# A helical minibinder against a nuclear transport factor 2 family protein

The starting design was an 86-residue helical minibinder, resting its first and third helices and the start of its fourth against a nuclear transport factor 2 family protein from Mycobacteriales.

Target: MVTSNTLADLTDQAPHTPEQRHKAQLAYDLVVKVFVRPAEFDSAPFGDVYVQHNPSIPDGKEGLRSWAQAMVDAAPDAHLEIKRILVDGDYVAVHSHVIRAPGDSGMALVDMFRIKDDVVVEHWDLMQEVPTESANANTMF

Starting design: SLSRKERFARRVFREMRDLSRRAPRLSPEEFRREARRLFEDFFREAEEAAREGDNSFFTAVAAVVFFFPKLYGVYEESLRAVKARR

Modelled complex:
Amino acid sequence: MVTSNTLADLTDQAPHTPEQRHKAQLAYDLVVKVFVRPAEFDSAPFGDVYVQHNPSIPDGKEGLRSWAQAMVDAAPDAHLEIKRILVDGDYVAVHSHVIRAPGDSGMALVDMFRIKDDVVVEHWDLMQEVPTESANANTMF
Amino acid sequence: SLSRKERFARRVFREMRDLSRRAPRLSPEEFRREARRLFEDFFREAEEAAREGDNSFFTAVAAVVFFFPKLYGVYEESLRAVKARR
């Protein structure tokens, strides 16, 4: 999986405080080291526990490793575009557009992470198909 | 060259994608029937690989269906049927 932006490129949201930026960086680093640069997985900022709430993903860091590897094997050219990262206390939400293949309208994805003691300890997600028709003139992003 | 695991994972992705693209042209009943056939085929190969000691084929089906949420209900139904046979 690939991405076209860095955390510094995200400019369409209110400025993070230094503490918020740090938490956003932890979530960003986890996403990239798990899905974009999986060779760096062992340096991703997982806590001693990593609680998974996606019912399709086995619990824990190693459950995510095996699941993410299967996804990278299945769709090596999938593209991840992070649109914005929101921080509220210890929670970080990452809003992304996932493009599965050329010509694909893709998926809208929100990952939510909980940060504790400078590591990522918990994950939820929501996603839906980006339809080809819209009741308005806007994108889903 | 691609391993058997990698070829399986890519086939799973391609076939789920192709069915999902056809879904608007299918009745709900036709879609469910085709999806059921698809997962039966995938799980047959995954069960064979598991008997040879490789459970990663099941993981591949689980990971790929994340990208094709219209298929998730039939995926769960088919997986329950596989687990009931054990």

The binder's first helix brought Ala9 and Phe13 against the target around Ala74. Its third laid Ala63, Phe66 and Phe67 across the target's Trp67 and Met71, with a backbone hydrogen bond from Phe67 to the target's Arg100. All structures and binding outcomes here come from computation, and none was measured.

## The third helix and its loop

The first trial was A63K/F66I. The binder's Ala63 had touched the target's Trp67, Ala70 and Met71, and its Phe66 had touched Trp67, Met71, Asp125 and Met127. The pair was predicted to reduce affinity sharply, and no reliable bound arrangement emerged. A long, charged lysine and the loss of an aromatic ring could each disrupt this greasy patch, but their effects could not be separated.

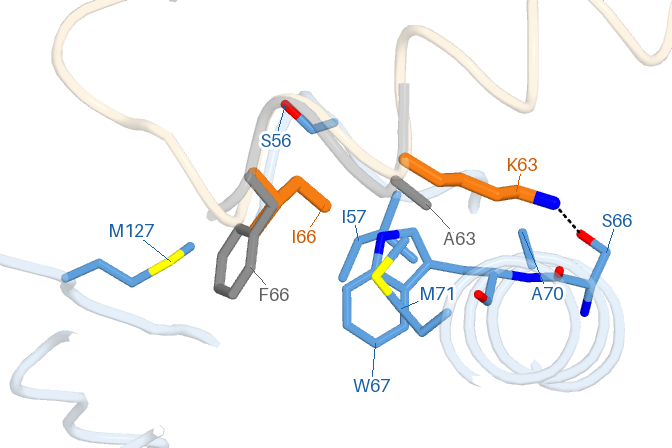
A63K/F66I near the target's Trp67, Met71 and Met127, with old side chains in gray, new ones in orange and target residues in blue. In every panel, a dashed line is a polar contact in that particular model; the text goes by what most predictions agree on, which may be fewer bonds.

F68Y added a hydroxyl to the binder's loop residue Phe68, which lay against the target's Arg100. The modelled complex held about as tightly as the starting one. Tyrosine kept the same contact, and its hydroxyl apparently added little.

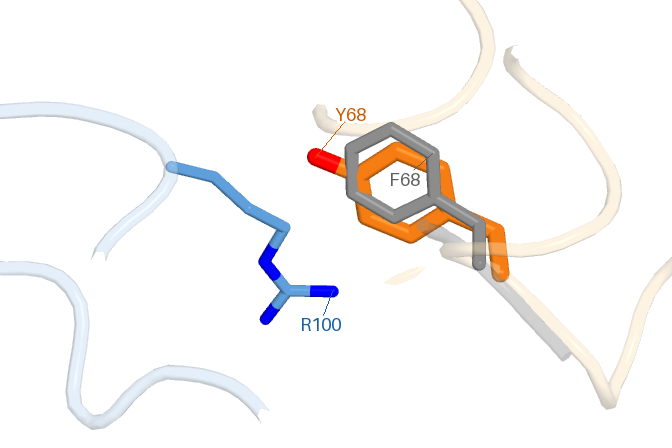
F68Y beside the target's Arg100.

## Around the target's Ala70

A9L enlarged the first-helix alanine that touched the target's Asp73 and Ala74. Predicted binding was greatly diminished. Leucine met Ala70 and Ala74 but lost Asp73; its branched shape may have fitted poorly against the target's helix.

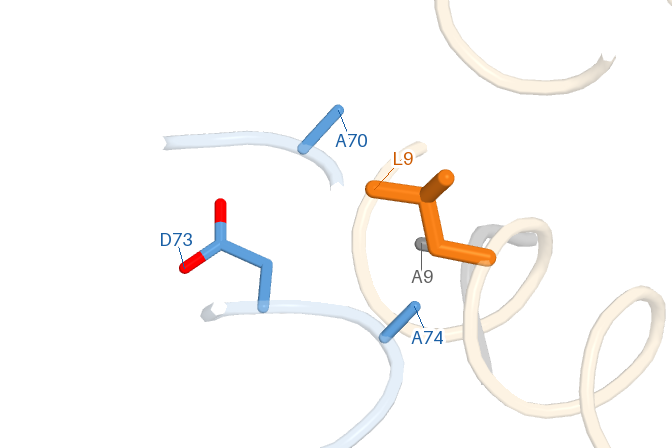
A9L with the target's Ala70, Asp73 and Ala74.

A63V added two methyl groups where the binder's Ala63 met the target's Trp67, Ala70 and Met71. Computed association was disfavored relative to the starting design. Valine reached the same neighbors, suggesting that alanine already filled the available space.

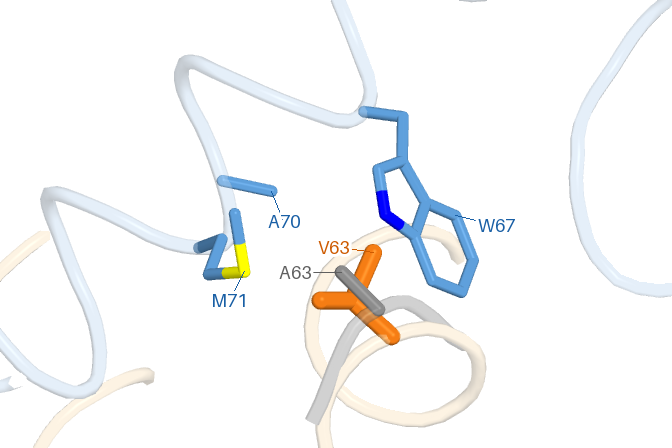
A63V against the target's Trp67, Ala70 and Met71.

## The target's Arg100 loop and neighboring strands

R17Y replaced a first-helix arginine that had no lasting contact with the target. With it, the binder was expected to bind more avidly. Tyr17 lay against the target's Ala101 and Asp104, and the binder's Pro69 gained contact with Glu129. A broad, fairly rigid ring probably settled on this loop more readily than flexible arginine. The variant became the working design.

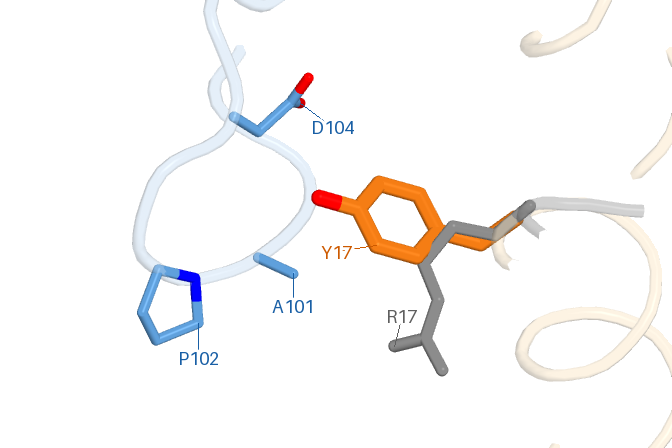
R17Y beside the target's Ala101, Pro102 and Asp104.

F66W enlarged the binder's Phe66, which now touched the target's Trp67, Asp125 and Met127. The prediction left complex formation essentially unaffected. Tryptophan picked up Met71 and Leu109 but gave up Asp125, while the binder's Ala63 lost Met71 and its Pro69 lost Glu129. Gains and losses may have cancelled, and Phe66 stayed.

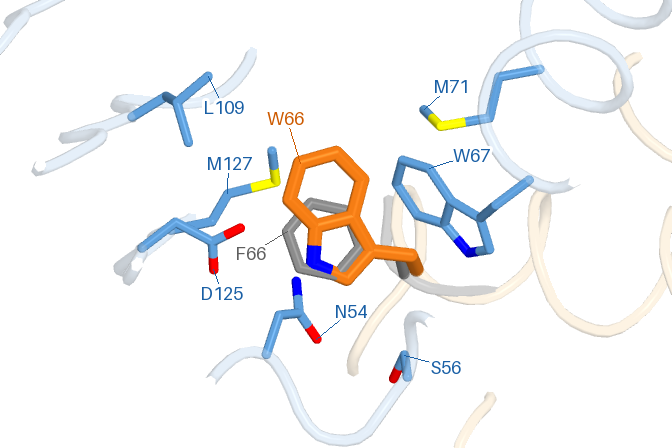
F66W among the target's Trp67, Met71, Leu109, Asp125 and Met127.

F67M changed the binder residue that touched the target's Met71, Val98, Arg100 and Met127. It was predicted to enhance affinity. Methionine retained Met71 and Arg100, including the backbone hydrogen bond, but dropped the other contacts. Its flexibility may have eased the fit, though the contacts alone do not explain the gain. Met67 joined the working design.

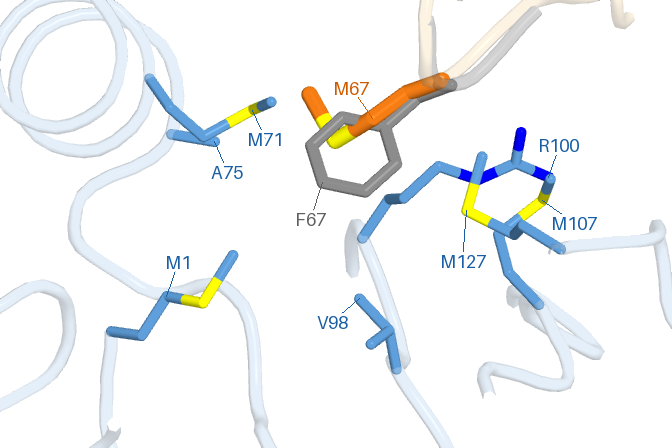
F67M with the target's Met71, Val98, Arg100 and Met127.

M16I/M67F altered the binder's Met16, which had no regular target contact, and restored phenylalanine where its Met67 met the target's Met71 and Arg100. The modelled complex bound about as tightly as the working design. Ile16 made no lasting contact either. Phe67 touched the target's Trp67, Met71 and Met127 and kept the hydrogen bond, while the binder's Phe66 gained Asn54. Methionine's advantage may therefore depend on its surroundings. Neither substitution was kept.

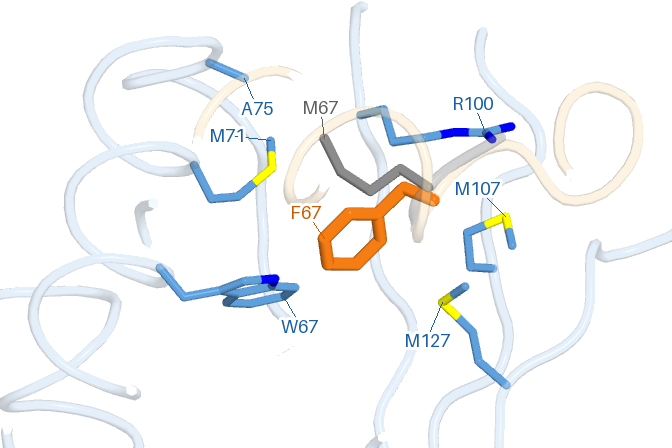
M67F among the target's Trp67, Met71, Arg100 and Met127.

F66Y/F68I changed the binder's Phe66, against the target's Trp67, Met71 and Met127, and its Phe68, against Arg100. Predicted binding was preserved. Tyr66 lost Met71 but hydrogen-bonded to Asp125, while Ile68 only grazed Arg100. The new bond may have offset the lost packing, or neither mattered much. The working design stood.

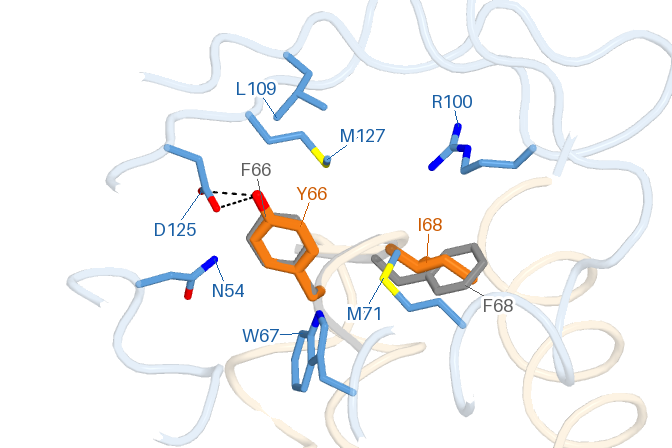
F66Y/F68I with the target's Trp67, Arg100, Asp125 and Met127.

## The target's Trp67 and Arg100

Y17F/A63M removed the hydroxyl from the binder's Tyr17, beside the target's Ala101 and Asp104, and lengthened its Ala63, which by now touched only Trp67. Computed association was strongly disfavored. Phe17 kept both partners, while Met63 spread across the target's Pro58, Ser66, Trp67 and Ala70. New contacts also appeared elsewhere, including a hydrogen bond from the binder's Arg10 to the target's Asp73 backbone. Given the valine result, crowding at position 63 seems the likelier cause, although the hydroxyl's role was not isolated.

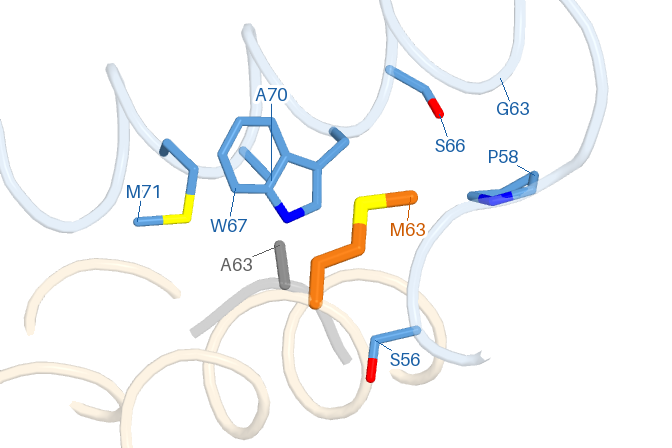
A63M near the target's Pro58, Ser66, Trp67 and Ala70.

F68W put a larger ring where the binder's Phe68 met the target's Arg100. The variant was expected to bind less avidly. Tryptophan still touched Arg100, and the binder's Arg10 and Tyr72 gained hydrogen bonds to the target's Asp73 backbone and Ser56, respectively. Its Tyr17, however, lost Asp104. Since tyrosine had been tolerated here, the bulkier indole may have nudged the binder out of position.

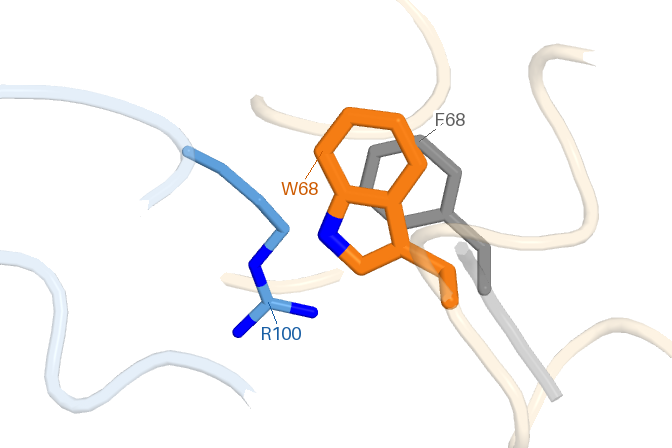
F68W beside the target's Arg100.

A63I placed a branched side chain where the binder's Ala63 touched the target's Trp67. The prediction went heavily against complex formation. Isoleucine added Ala70, and the binder's Arg10 and Phe66 gained contacts with the target's Asp73 and Asn54. As with valine, extra bulk probably hindered the close approach of the helices.

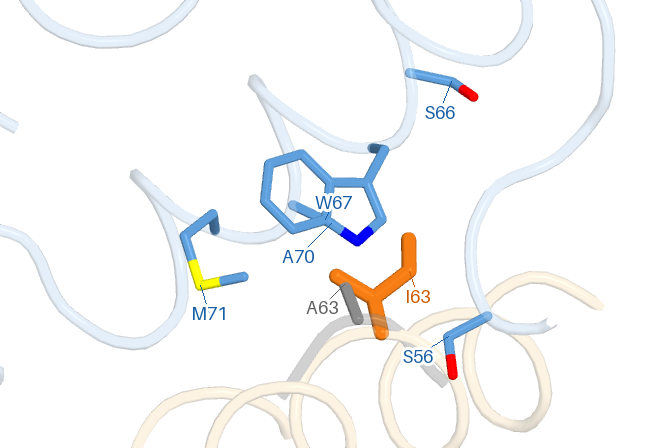
A63I against the target's Trp67, Ala70 and Met71.

## The hydrophobic center and its rim

S20D/F66W changed the binder's Ser20, which had no consistent target contact, and its Phe66, which touched the target's Trp67, Met71 and Met127. Together they were predicted to enhance affinity. Trp66 kept those partners and extended to Met107 and Leu109 on the target's strands, while Asp20 sat near the like-charged Glu129. Broader hydrophobic burial is a plausible reason, but F66W alone had been neutral before Met67 arrived, so the credit remains shared. Both entered the working design.

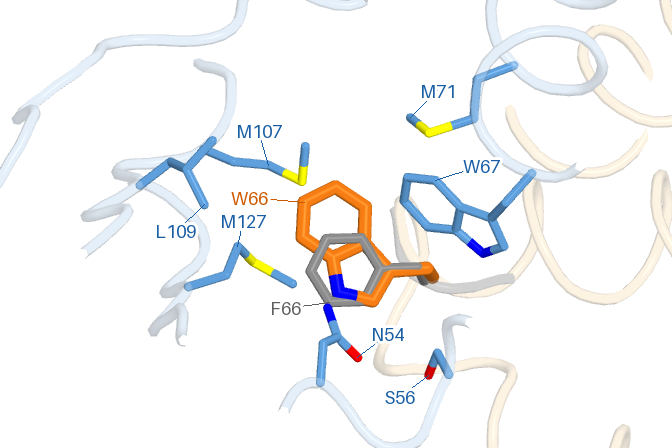
F66W among the target's Trp67, Met71, Met107, Leu109 and Met127.

A9G/A63M trimmed the binder's Ala9, against the target's Asp73 and Ala74, and lengthened its Ala63, against Trp67. The modelled complex bound far less tightly than the working design. Gly9 scarcely reached Ala74, Met63 touched Trp67 and Ala70, and the binder's Trp66 lost Met71. Glycine's tendency to loosen helices and crowding by methionine could both have contributed.

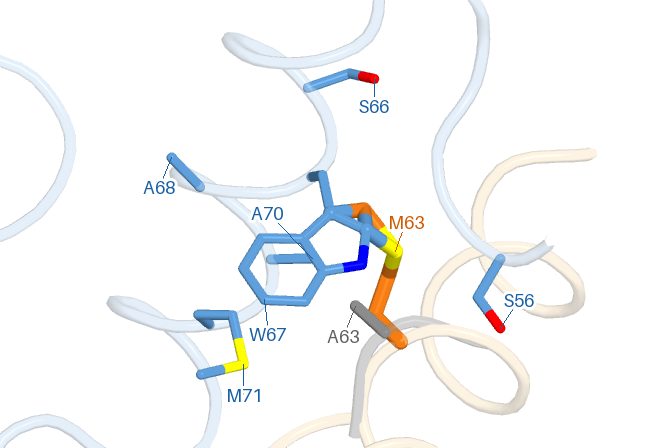
A63M with the target's Trp67, Ala70 and Met71.

## The first helix beside the target's Asp73

E6A removed a binder glutamate that lay against the target's similarly negative Asp73. Predicted binding was essentially unchanged. Alanine still touched Asp73, so the repulsion had probably cost little, perhaps because water screened it. Glu6 stayed.

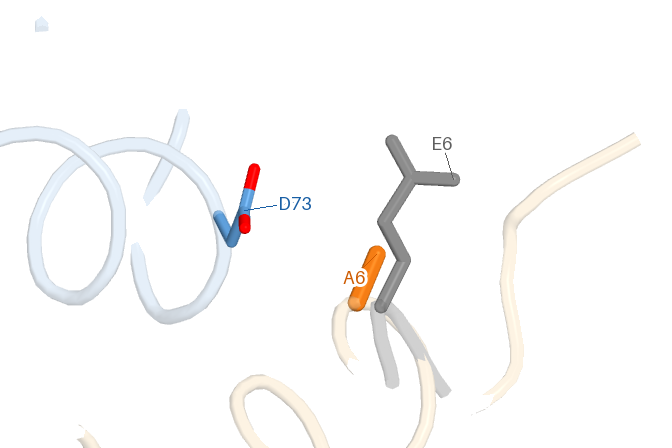
E6A beside the target's Asp73.

A9M lengthened the binder's Ala9, still in contact with the target's Asp73 and Ala74. Computed association was less favorable than for the working design. Methionine found no new partners, and the binder's Glu6 lost its packing against Asp73. The flexible chain may have added bulk without a useful fit.

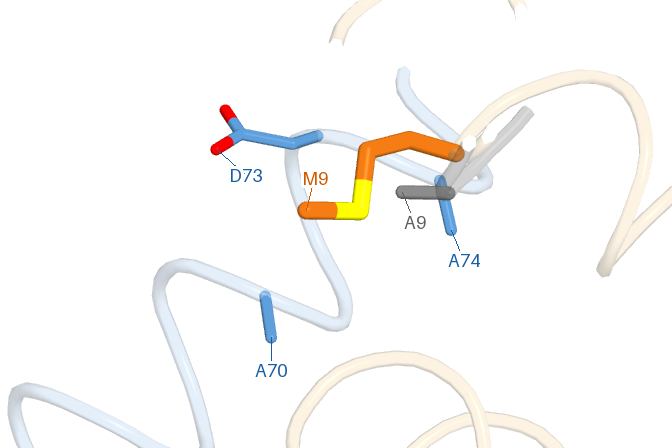
A9M with the target's Ala70, Asp73 and Ala74.

A9F/V65T put a ring where the binder's Ala9 met the target's Asp73 and Ala74, and changed its third-helix Val65, which had no stable target contact. The variant was expected to bind more avidly. Phe9 spanned the target's Ala70, Asp73 and Ala74, while Thr65 gained no lasting partner. The binder's Phe13 reached Ala101, and its Glu6 moved clear of Asp73. A flat ring may lie along this helix better than leucine or methionine, though threonine could have helped indirectly. Both substitutions were kept.

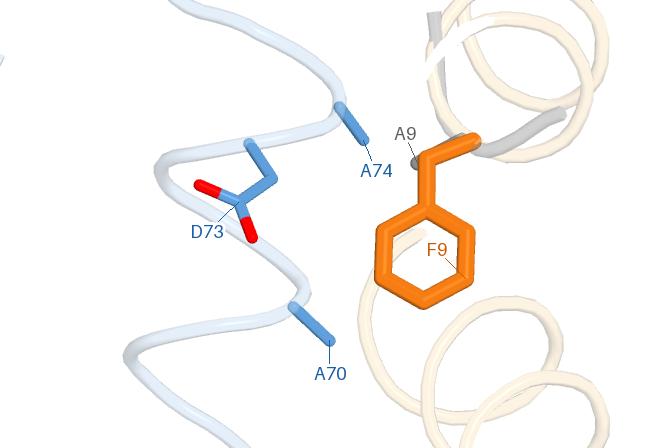
A9F with the target's Ala70, Asp73 and Ala74.

## What this target wants

The best design overall carried A9F/R17Y/S20D/V65T/F66W/F67M. It was predicted to bind far better than the starting design, with a confidently modelled interface.

Final design: SLSRKERFFRRVFREMYDLDRRAPRLSPEEFRREARRLFEDFFREAEEAAREGDNSFFTAVAAVTWMFPKLYGVYEESLRAVKARR

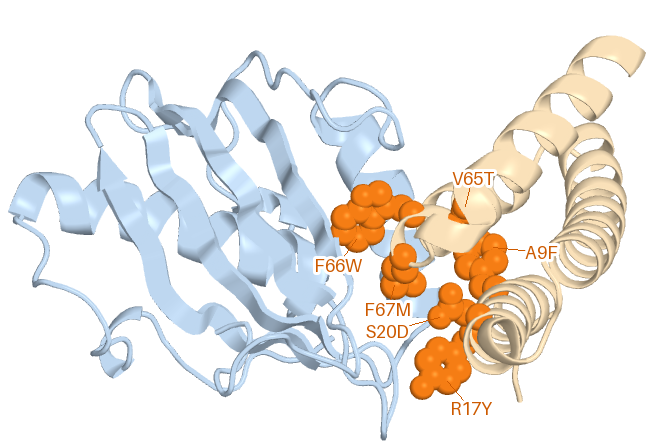
The final complex, with the target in pale blue, the binder in pale orange and side chains that differ from the start as orange spheres.

The predictions favor a hydrophobic center on the binder's third helix. Position 66 suits an aromatic side chain, with tryptophan reaching from the target's Trp67 and Met71 to Met107, Leu109 and Met127. Position 67 suits methionine, or in some settings phenylalanine, with its backbone hydrogen-bonded to the target's Arg100. Position 63 should remain alanine, since every variant that enlarged it was predicted to bind worse.

Along the binder's first helix, the predictions favor rings: Phe13 and Tyr17 against the target's loop around Ala101, and Phe9, tested only alongside Thr65, over Ala70 and Ala74. The binder's Pro69 and Lys70 complete the modelled interface, the lysine forming a salt bridge with the target's Glu129, though neither was varied. Nearby like charges at binder positions 6 and 20 appeared tolerable. The substitutions to avoid are leucine or methionine at position 9, tryptophan in place of Phe68 and, above all, added bulk at position 63.